# Minibinder mutations against a Rhodococcus OB-fold protein

The target is an OB-fold domain-containing protein from Rhodococcus sp. CX.

Target sequence: MPGRIPVVDYLVLADPPYLQAHTCVGCNALFFDRRNACAHCGAREFTSKALANSGRVRAYTQVHRAAPSVPVPYISVIVDLDGGGVVKANLLDTDLDDITSGLVVRLTTFVAGVDDDGTEAIAFGYVPVKEQQ

Starting binder: MRISLRMAIRMIPKFLDRFVREGLSKEELFDQVFDFAEKYLSERKKEVFLTAFFDEFERRFPEYYNQ

Folding the sequences together gives this model.
């Protein structure tokens, strides 16, 4: 049976999937990479935190030029997560005209590619949350 | 010799760690990443790998995207 691997190690492929960060015990700053010391306050102790899957768009831009072999255009957003944390990622399935500051979004995953043995490489992005009744 | 997408994905953090550790310029890092992708990946895997690399570079080093 083909497996799944995340394209980044902080994407946890659970049900539902989520991002896991390292939280500084001294100041609660969040980092996705492993660190010997907090870049904000210098503390050396961290705990793991599962980040909320929903958030709101703080800022966005449409990218028309990227490195060779990287598809364009795409929409890049900065998302303020409901439980804390800020994530830069792509906004998917959304027309530029529909984007406003404060747009409510949720984490989504997708198959970015399939390896020779059938293993799926899983990436993440954000999509708008549909209107509530 | 071609490599798997799994092995290529594992290289992404290694390239980023080397960038910081060795004080590479952005140009030196990108040259190494592109040379790696051209040498070891098919076109389909190259697209996936480079998209993932640049996404992670952008997230980790946002100051390099200020014009």
């Amino acid at each position: 049976m083909p497996g799944r691997i995340p394209v980044v190690d902080y994407l946890v492929l659970a049900d539902p999937p989520y991002l896991q960060a390292h939280t500084c015990v001294g100041c609660n700053a969040l980092f996705f990479d492993r660190r010997n010391a907090c870049a904000h306050c210098g503390a050396r102790e961290f705990t793991s935190k599962a980040l909320a899957n929903s958030g709101r768009v703080r800022a966005y831009t449409q990218v028309h030029r990227a490195a060779p072999s990287v598809p364009v255009p795409y929409i890049s957003v900065i998302v303020d997560l409901d439980g804390g944390g800020v994530v830069k990622a792509n906004l998917l399935d959304t027309d530029l005209d529909d984007i406003t500051s404060g747009l409510v979004v949720r984490l989504t995953t997708f198959v970015a590619g399939v390896d020779d043995d059938g293993t799926e490489a899983i990436a993440f992005g954000y999509v708008p949350v549909k209107e509530q009744q | 010799m071609r490599i798997s997408l799994r092995m290529a994905i594992r290289m992404i953090p290694k390239f980023l760690d080397r960038f910081v550790r060795e004080g590479l310029s952005k140009e030196e890092l990108f040259d190494q990443v592109f040379d790696f992708a051209e040498k070891y990946l098919s076109e389909r895997k190259k697209e996936v790998f480079l998209t993932a690399f640049f996404d992670e570079f952008e997230r980790r080093f946002p100051e390099y995207y200020n014009q």

All structures and outcomes here are computed by comparing modelled interfaces, and none is measured.

## p.Glu58Tyr

Glu58, in binder helix 3, forms a salt bridge with target Lys88. What happens with tyrosine there?

Prediction: Binding is essentially unchanged. Tyr58 rests on target Ala66 and hydrogen-bonds to the Ala67 backbone, perhaps offsetting the lost bridge. The starting design remains the running best.

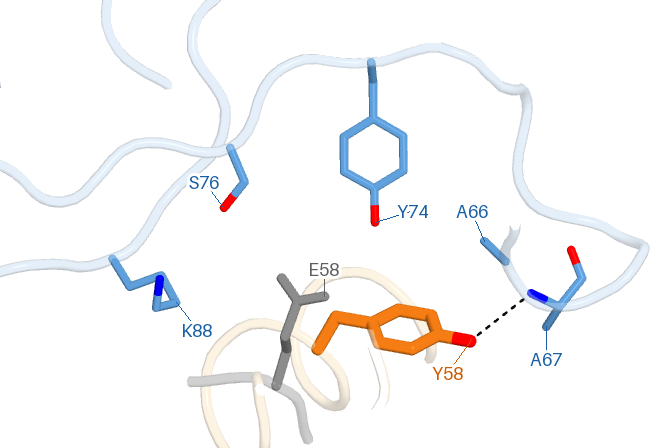
p.Glu58Tyr near target Ala66, Ala67 and Lys88, with the old side chain gray, the new one orange and target residues blue. These views use one predicted model apiece and draw its polar contacts as dashes; the discussion ignores those that don't recur across predictions.

## p.Ile9Met

Ile9, in binder helix 1, lies against target Val7. How does flexible methionine compare?

Prediction: The mutant binds more weakly and is dropped. Met9 reaches only the same valine, and binder Arg6 loses its backbone hydrogen bond to target Asp115. Flexibility without added contact may be a poor trade.

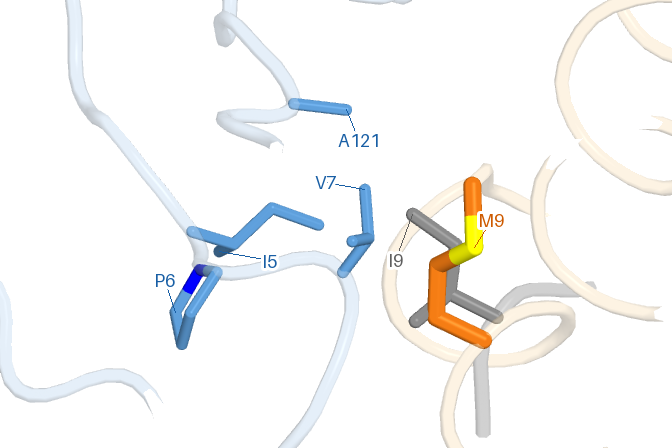
p.Ile9Met beside target Ile5 and Val7.

## p.Arg59Lys

Binder Arg59, in helix 3, hydrogen-bonds to target Tyr10 and the Lys88 backbone, and touches Phe124. Can lysine stand in?

Prediction: The modelled interface deteriorates, so arginine stays. The mutant cannot be placed reliably. Charge alone seems insufficient, perhaps because arginine's broad guanidinium group can bond to several partners at once.

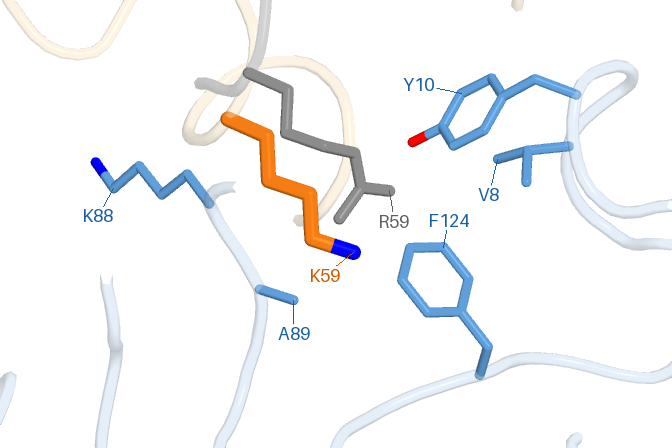
p.Arg59Lys with target Tyr10, Lys88 and Phe124.

## p.Leu50Thr and p.Arg59Glu

In binder helix 3, Leu50 grazes the target's Pro68–Val70 loop, while Arg59 bonds to target Tyr10 and Lys88. What follows from a polar residue at 50 and reversed charge at 59?

Prediction: Binding is greatly reduced, and both mutations are discarded. No dependable arrangement emerges. Losing arginine is a plausible cause, given the lysine mutant, but threonine's share cannot be separated.

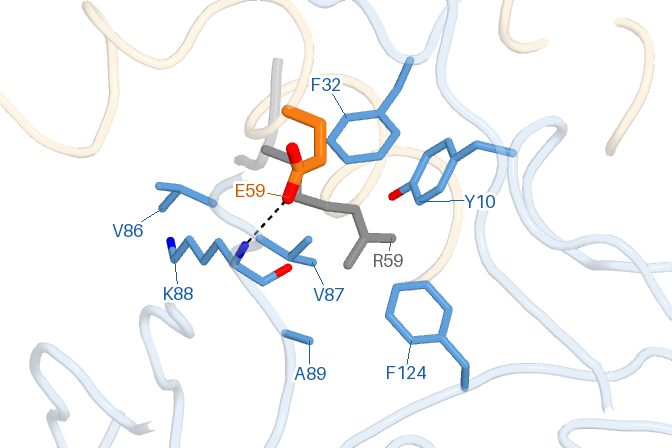
p.Arg59Glu with target Tyr10, Lys88 and Phe124.

## p.Glu58Asn

Asparagine is shorter than binder Glu58 and lacks the charge that pairs with target Lys88. Does that matter?

Prediction: The modelled interface holds steady. Asn58 only brushes target Tyr74 and Lys88, suggesting that the salt bridge contributes little. The running best keeps glutamate.

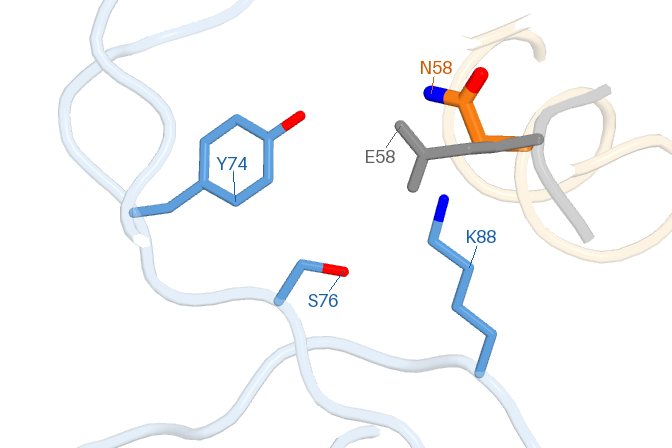
p.Glu58Asn near target Tyr74 and Lys88.

## p.Glu56Lys

Glu56, in binder helix 3, leans on and hydrogen-bonds to target Tyr10. What does the opposite charge do?

Prediction: This mutant binds more weakly and is set aside. Lys56 touches target Val8 and pairs with Asp9, but leaves Tyr10, while binder Arg60 loses its salt bridge to target Asp33. The new pairing apparently cannot repay those losses.

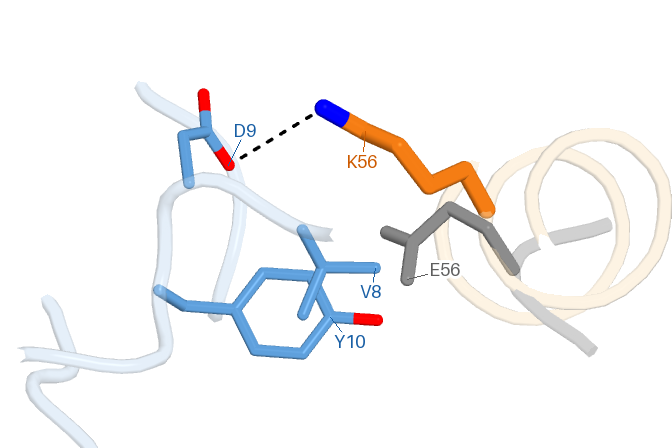
p.Glu56Lys with target Val8, Asp9 and Tyr10.

## p.Ile9Phe

Binder Ile9 contacts just Val7 on the target. How does an aromatic ring fare here?

Prediction: The mutant binds more tightly and becomes the running best. Phe9 spans target Ile5, Val7 and Ala121. Its broad, rigid ring probably covers this hydrophobic patch better than isoleucine or methionine.

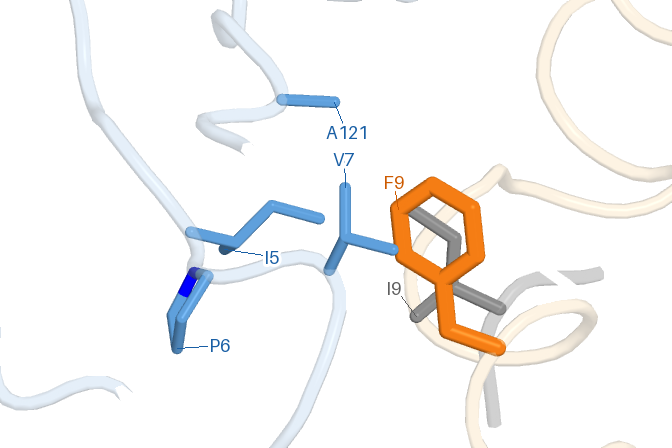
p.Ile9Phe with target Ile5, Val7 and Ala121.

## p.Val48Ile

Val48, in binder helix 3, sits against target Ala112 and Gly113. What does one more carbon do?

Prediction: Binding is reduced, so valine stays. Ile48 shifts toward target Val114 and Asp115, while binder Leu5 loses its hold on Asp115 and binder Arg44 its salt bridge to target Asp116. Extra bulk against this strand probably displaces the neighbours.

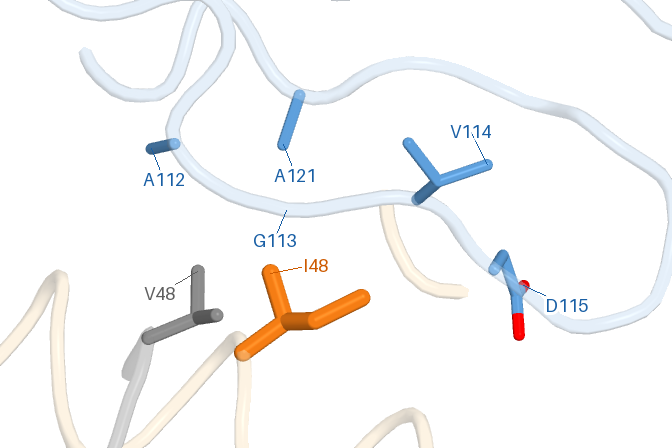
p.Val48Ile along target Ala112 to Asp115.

## p.Phe9Tyr and p.Glu58Leu

Binder Phe9 covers target Ile5, Val7 and Ala121, and binder Glu58 now bonds to target Ser76 as well as Lys88. What if the first gains a hydroxyl and the second turns hydrophobic?

Prediction: Binding stays about level, and neither mutation is kept. Tyr9 retains the ring's partners, while Leu58 skims target Tyr74 and Lys88. The two could be individually neutral or could cancel.

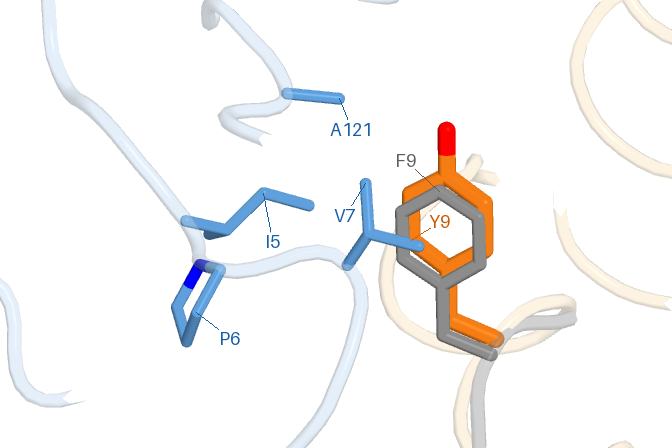
p.Phe9Tyr with target Ile5, Val7 and Ala121.

## p.Leu50Phe

Binder Leu50 only lightly touches target Pro68, Ser69 and Val70. What does a larger side chain change?

Prediction: The modelled interface is much the same, and leucine remains. Phe50 meets the loop just as lightly, so its extra surface seems to go unused.

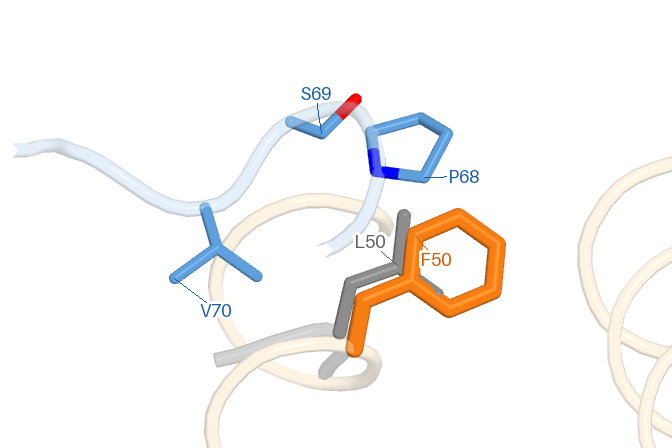
p.Leu50Phe beside target Pro68, Ser69 and Val70.

## p.Phe9Tyr

Binder Phe9 lies on target Ile5, Val7 and Ala121. What does tyrosine do on its own?

Prediction: It binds more weakly, so phenylalanine stays. Tyr9 keeps the same partners, but binder Val48 leaves target Ala112 and binder Arg60 loses its bridge to target Asp33. The hydroxyl may be unwelcome on a nonpolar patch, and Leu58 may have masked that cost earlier.

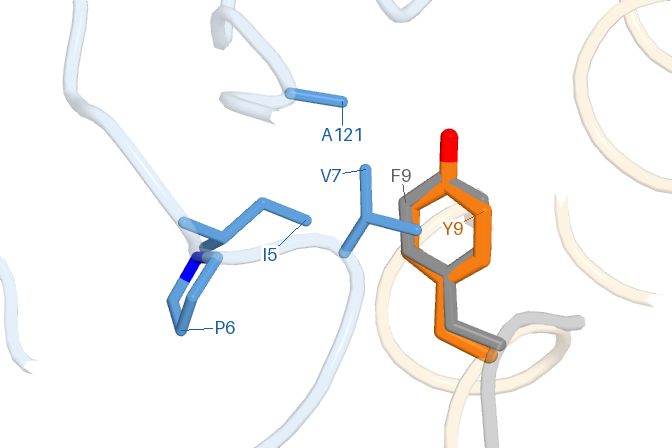
p.Phe9Tyr alone, with target Ile5, Val7 and Ala121.

## p.Leu5Ser

Leu5, in binder helix 1, presses on target Asp115 and makes a backbone hydrogen bond to it. Can small, polar serine do this job?

Prediction: The modelled interface deteriorates sharply, and the mutant is rejected. Its placement is too uncertain to assign contacts. Serine has the same backbone, so leucine's hydrophobic bulk probably matters, perhaps by seating the helix.

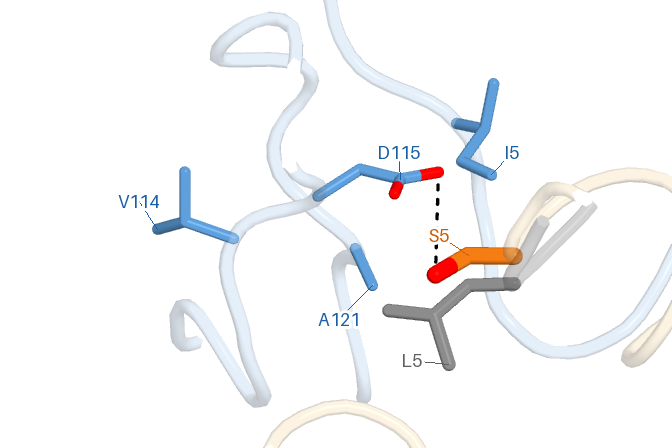
p.Leu5Ser near target Ile5 and Asp115.

## p.Arg44Tyr and p.Glu47Lys

In binder helix 3, Arg44 hydrogen-bonds to the target Val114 backbone and pairs with Asp116, while Glu47 grazes target Ser69 and Pro71. How do tyrosine and lysine fare together?

Prediction: Binding is improved, making this the running best. Tyr44 keeps the backbone bond without the salt bridge, and Lys47 makes no lasting target contact. These contacts do not explain the gain, and neither mutation can be credited alone.

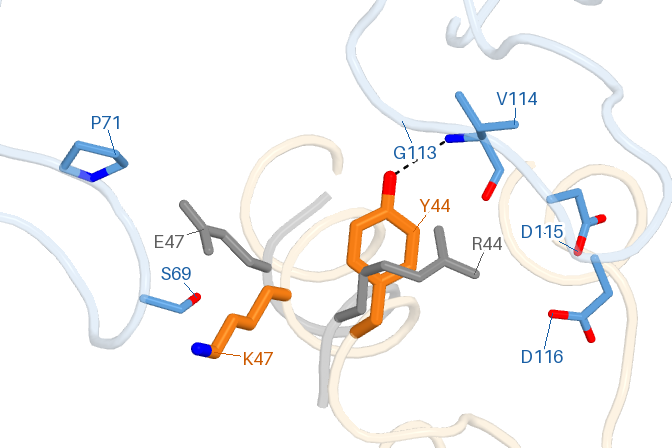
p.Arg44Tyr and p.Glu47Lys with target Ser69, Pro71, Val114 and Asp116.

## p.Glu58Lys

Binder Glu58 now hydrogen-bonds to target Tyr74 and still pairs with Lys88. What happens when its charge flips?

Prediction: Binding is effectively unchanged, and glutamate is retained. Lys58 keeps the Tyr74 bond, while binder Arg59 moves from target Lys88 and Phe124 toward Tyr10 and Phe32. Again, the salt bridge looks dispensable.

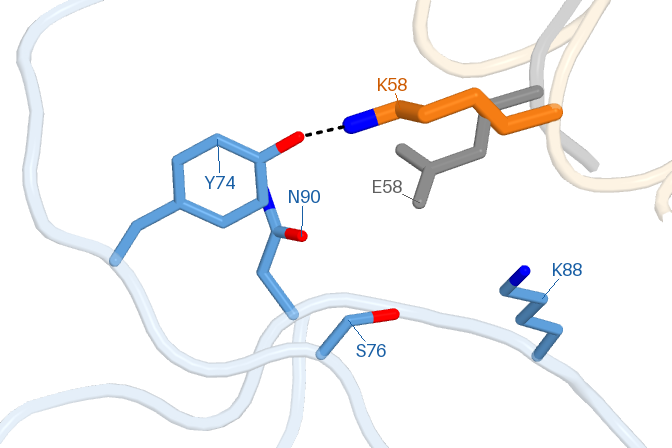
p.Glu58Lys with target Tyr74 and Lys88.

## p.Ala52Leu

Ala52, in binder helix 3, hardly reaches target Val7. What does leucine's longer reach bring?

Prediction: The mutant binds more weakly, so alanine stays. Leu52 does contact target Val7 and Ala112, and the added contacts leave the decline unexplained. Crowding is one possibility, as at position 48.

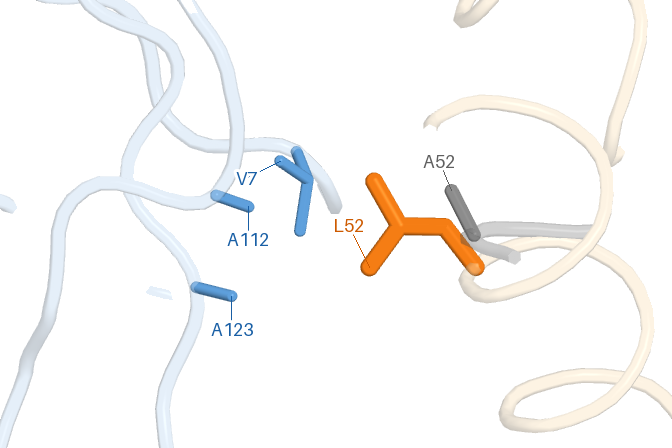
p.Ala52Leu with target Val7 and Ala112.

## p.Tyr65Arg

Tyr65, in the binder's closing loop, brushes target Ala67 and Tyr74. How does arginine behave there?

Prediction: The modelled interface neither improves nor deteriorates, and tyrosine remains. Arg65 lies against target Thr61 and Val63 but approaches the positive Lys88, so packing and repulsion may cancel.

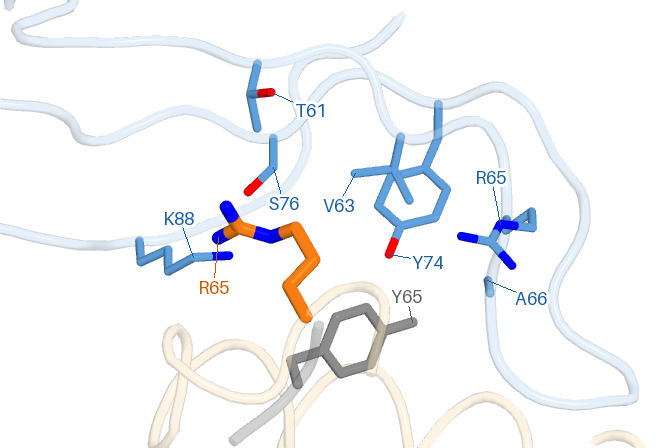
p.Tyr65Arg with target Thr61, Val63 and Lys88.

## p.Asp55Gln

Asp55, in binder helix 3, makes only glancing contact with target Asn90. What does longer, neutral glutamine do?

Prediction: The modelled interface improves, giving a new running best. Gln55 still just grazes Asn90, but binder Glu56 gains target Val8, and binder Arg59 shifts toward target Tyr10 and Phe32. That shift also accompanied p.Glu58Lys without benefit, so the cause is uncertain. Glutamine may simply suit the helix better.

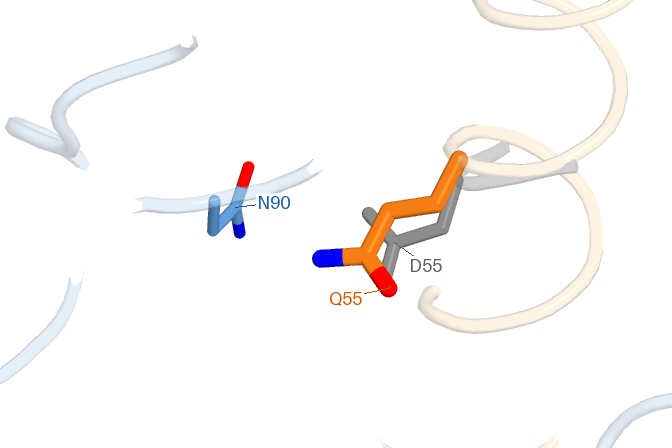
p.Asp55Gln beside target Asn90.

## p.Phe34Tyr

Phe34, in binder helix 2, has no persistent target contact in the running best. What does a hydroxyl add?

Prediction: Binding is about the same, so phenylalanine is kept. Tyr34 touches target Pro68 and hydrogen-bonds to its backbone, but that bond may merely replace one to water.

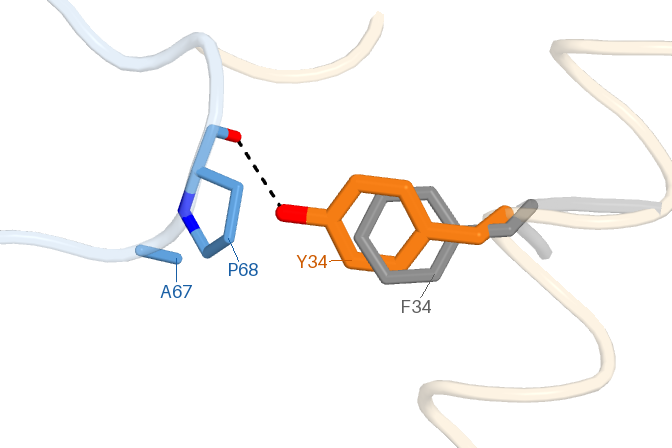
p.Phe34Tyr near target Ala67 and Pro68.

## The resulting design

The overall best carries p.Ile9Phe, p.Arg44Tyr, p.Glu47Lys and p.Asp55Gln. It is predicted to bind much more tightly than the starting design, with a confidently modelled interface.

Final binder: MRISLRMAFRMIPKFLDRFVREGLSKEELFDQVFDFAEKYLSEYKKKVFLTAFFQEFERRFPEYYNQ

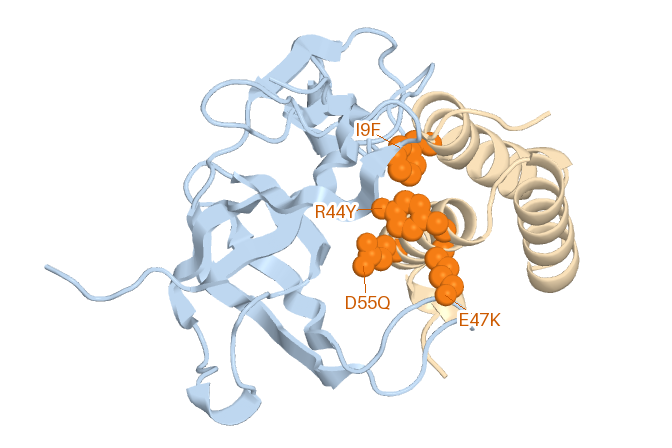
The final complex, with the target pale blue, the binder pale orange and side chains that differ from the start as orange spheres.

## What does this target want?

In binder helix 1, the predictions favor hydrophobic side chains: Leu5 beside target Asp115, and Phe9 across target Ile5, Val7 and Ala121.

In helix 3, they favor compact Val48 and Ala52, neutral Gln55, and Tyr44 together with Lys47. Binder Glu56 and Arg59 both hydrogen-bond to target Tyr10, and Arg59 joins Arg60 in pairing with target Asp33. Binder Lys45 pairs with target Asp115 and Asp116, and binder Phe54 rests on target Ala67 and Val70, though Lys45, Phe54 and Arg60 were never varied.

The predictions disfavor serine at binder position 5, methionine or tyrosine at 9, extra bulk at 48 or 52, and lysine at 56 or 59. Position 58 accepts varied chemistry, while Tyr34, Phe50 and Arg65 make little difference. An added contact alone is no guarantee of tighter predicted binding.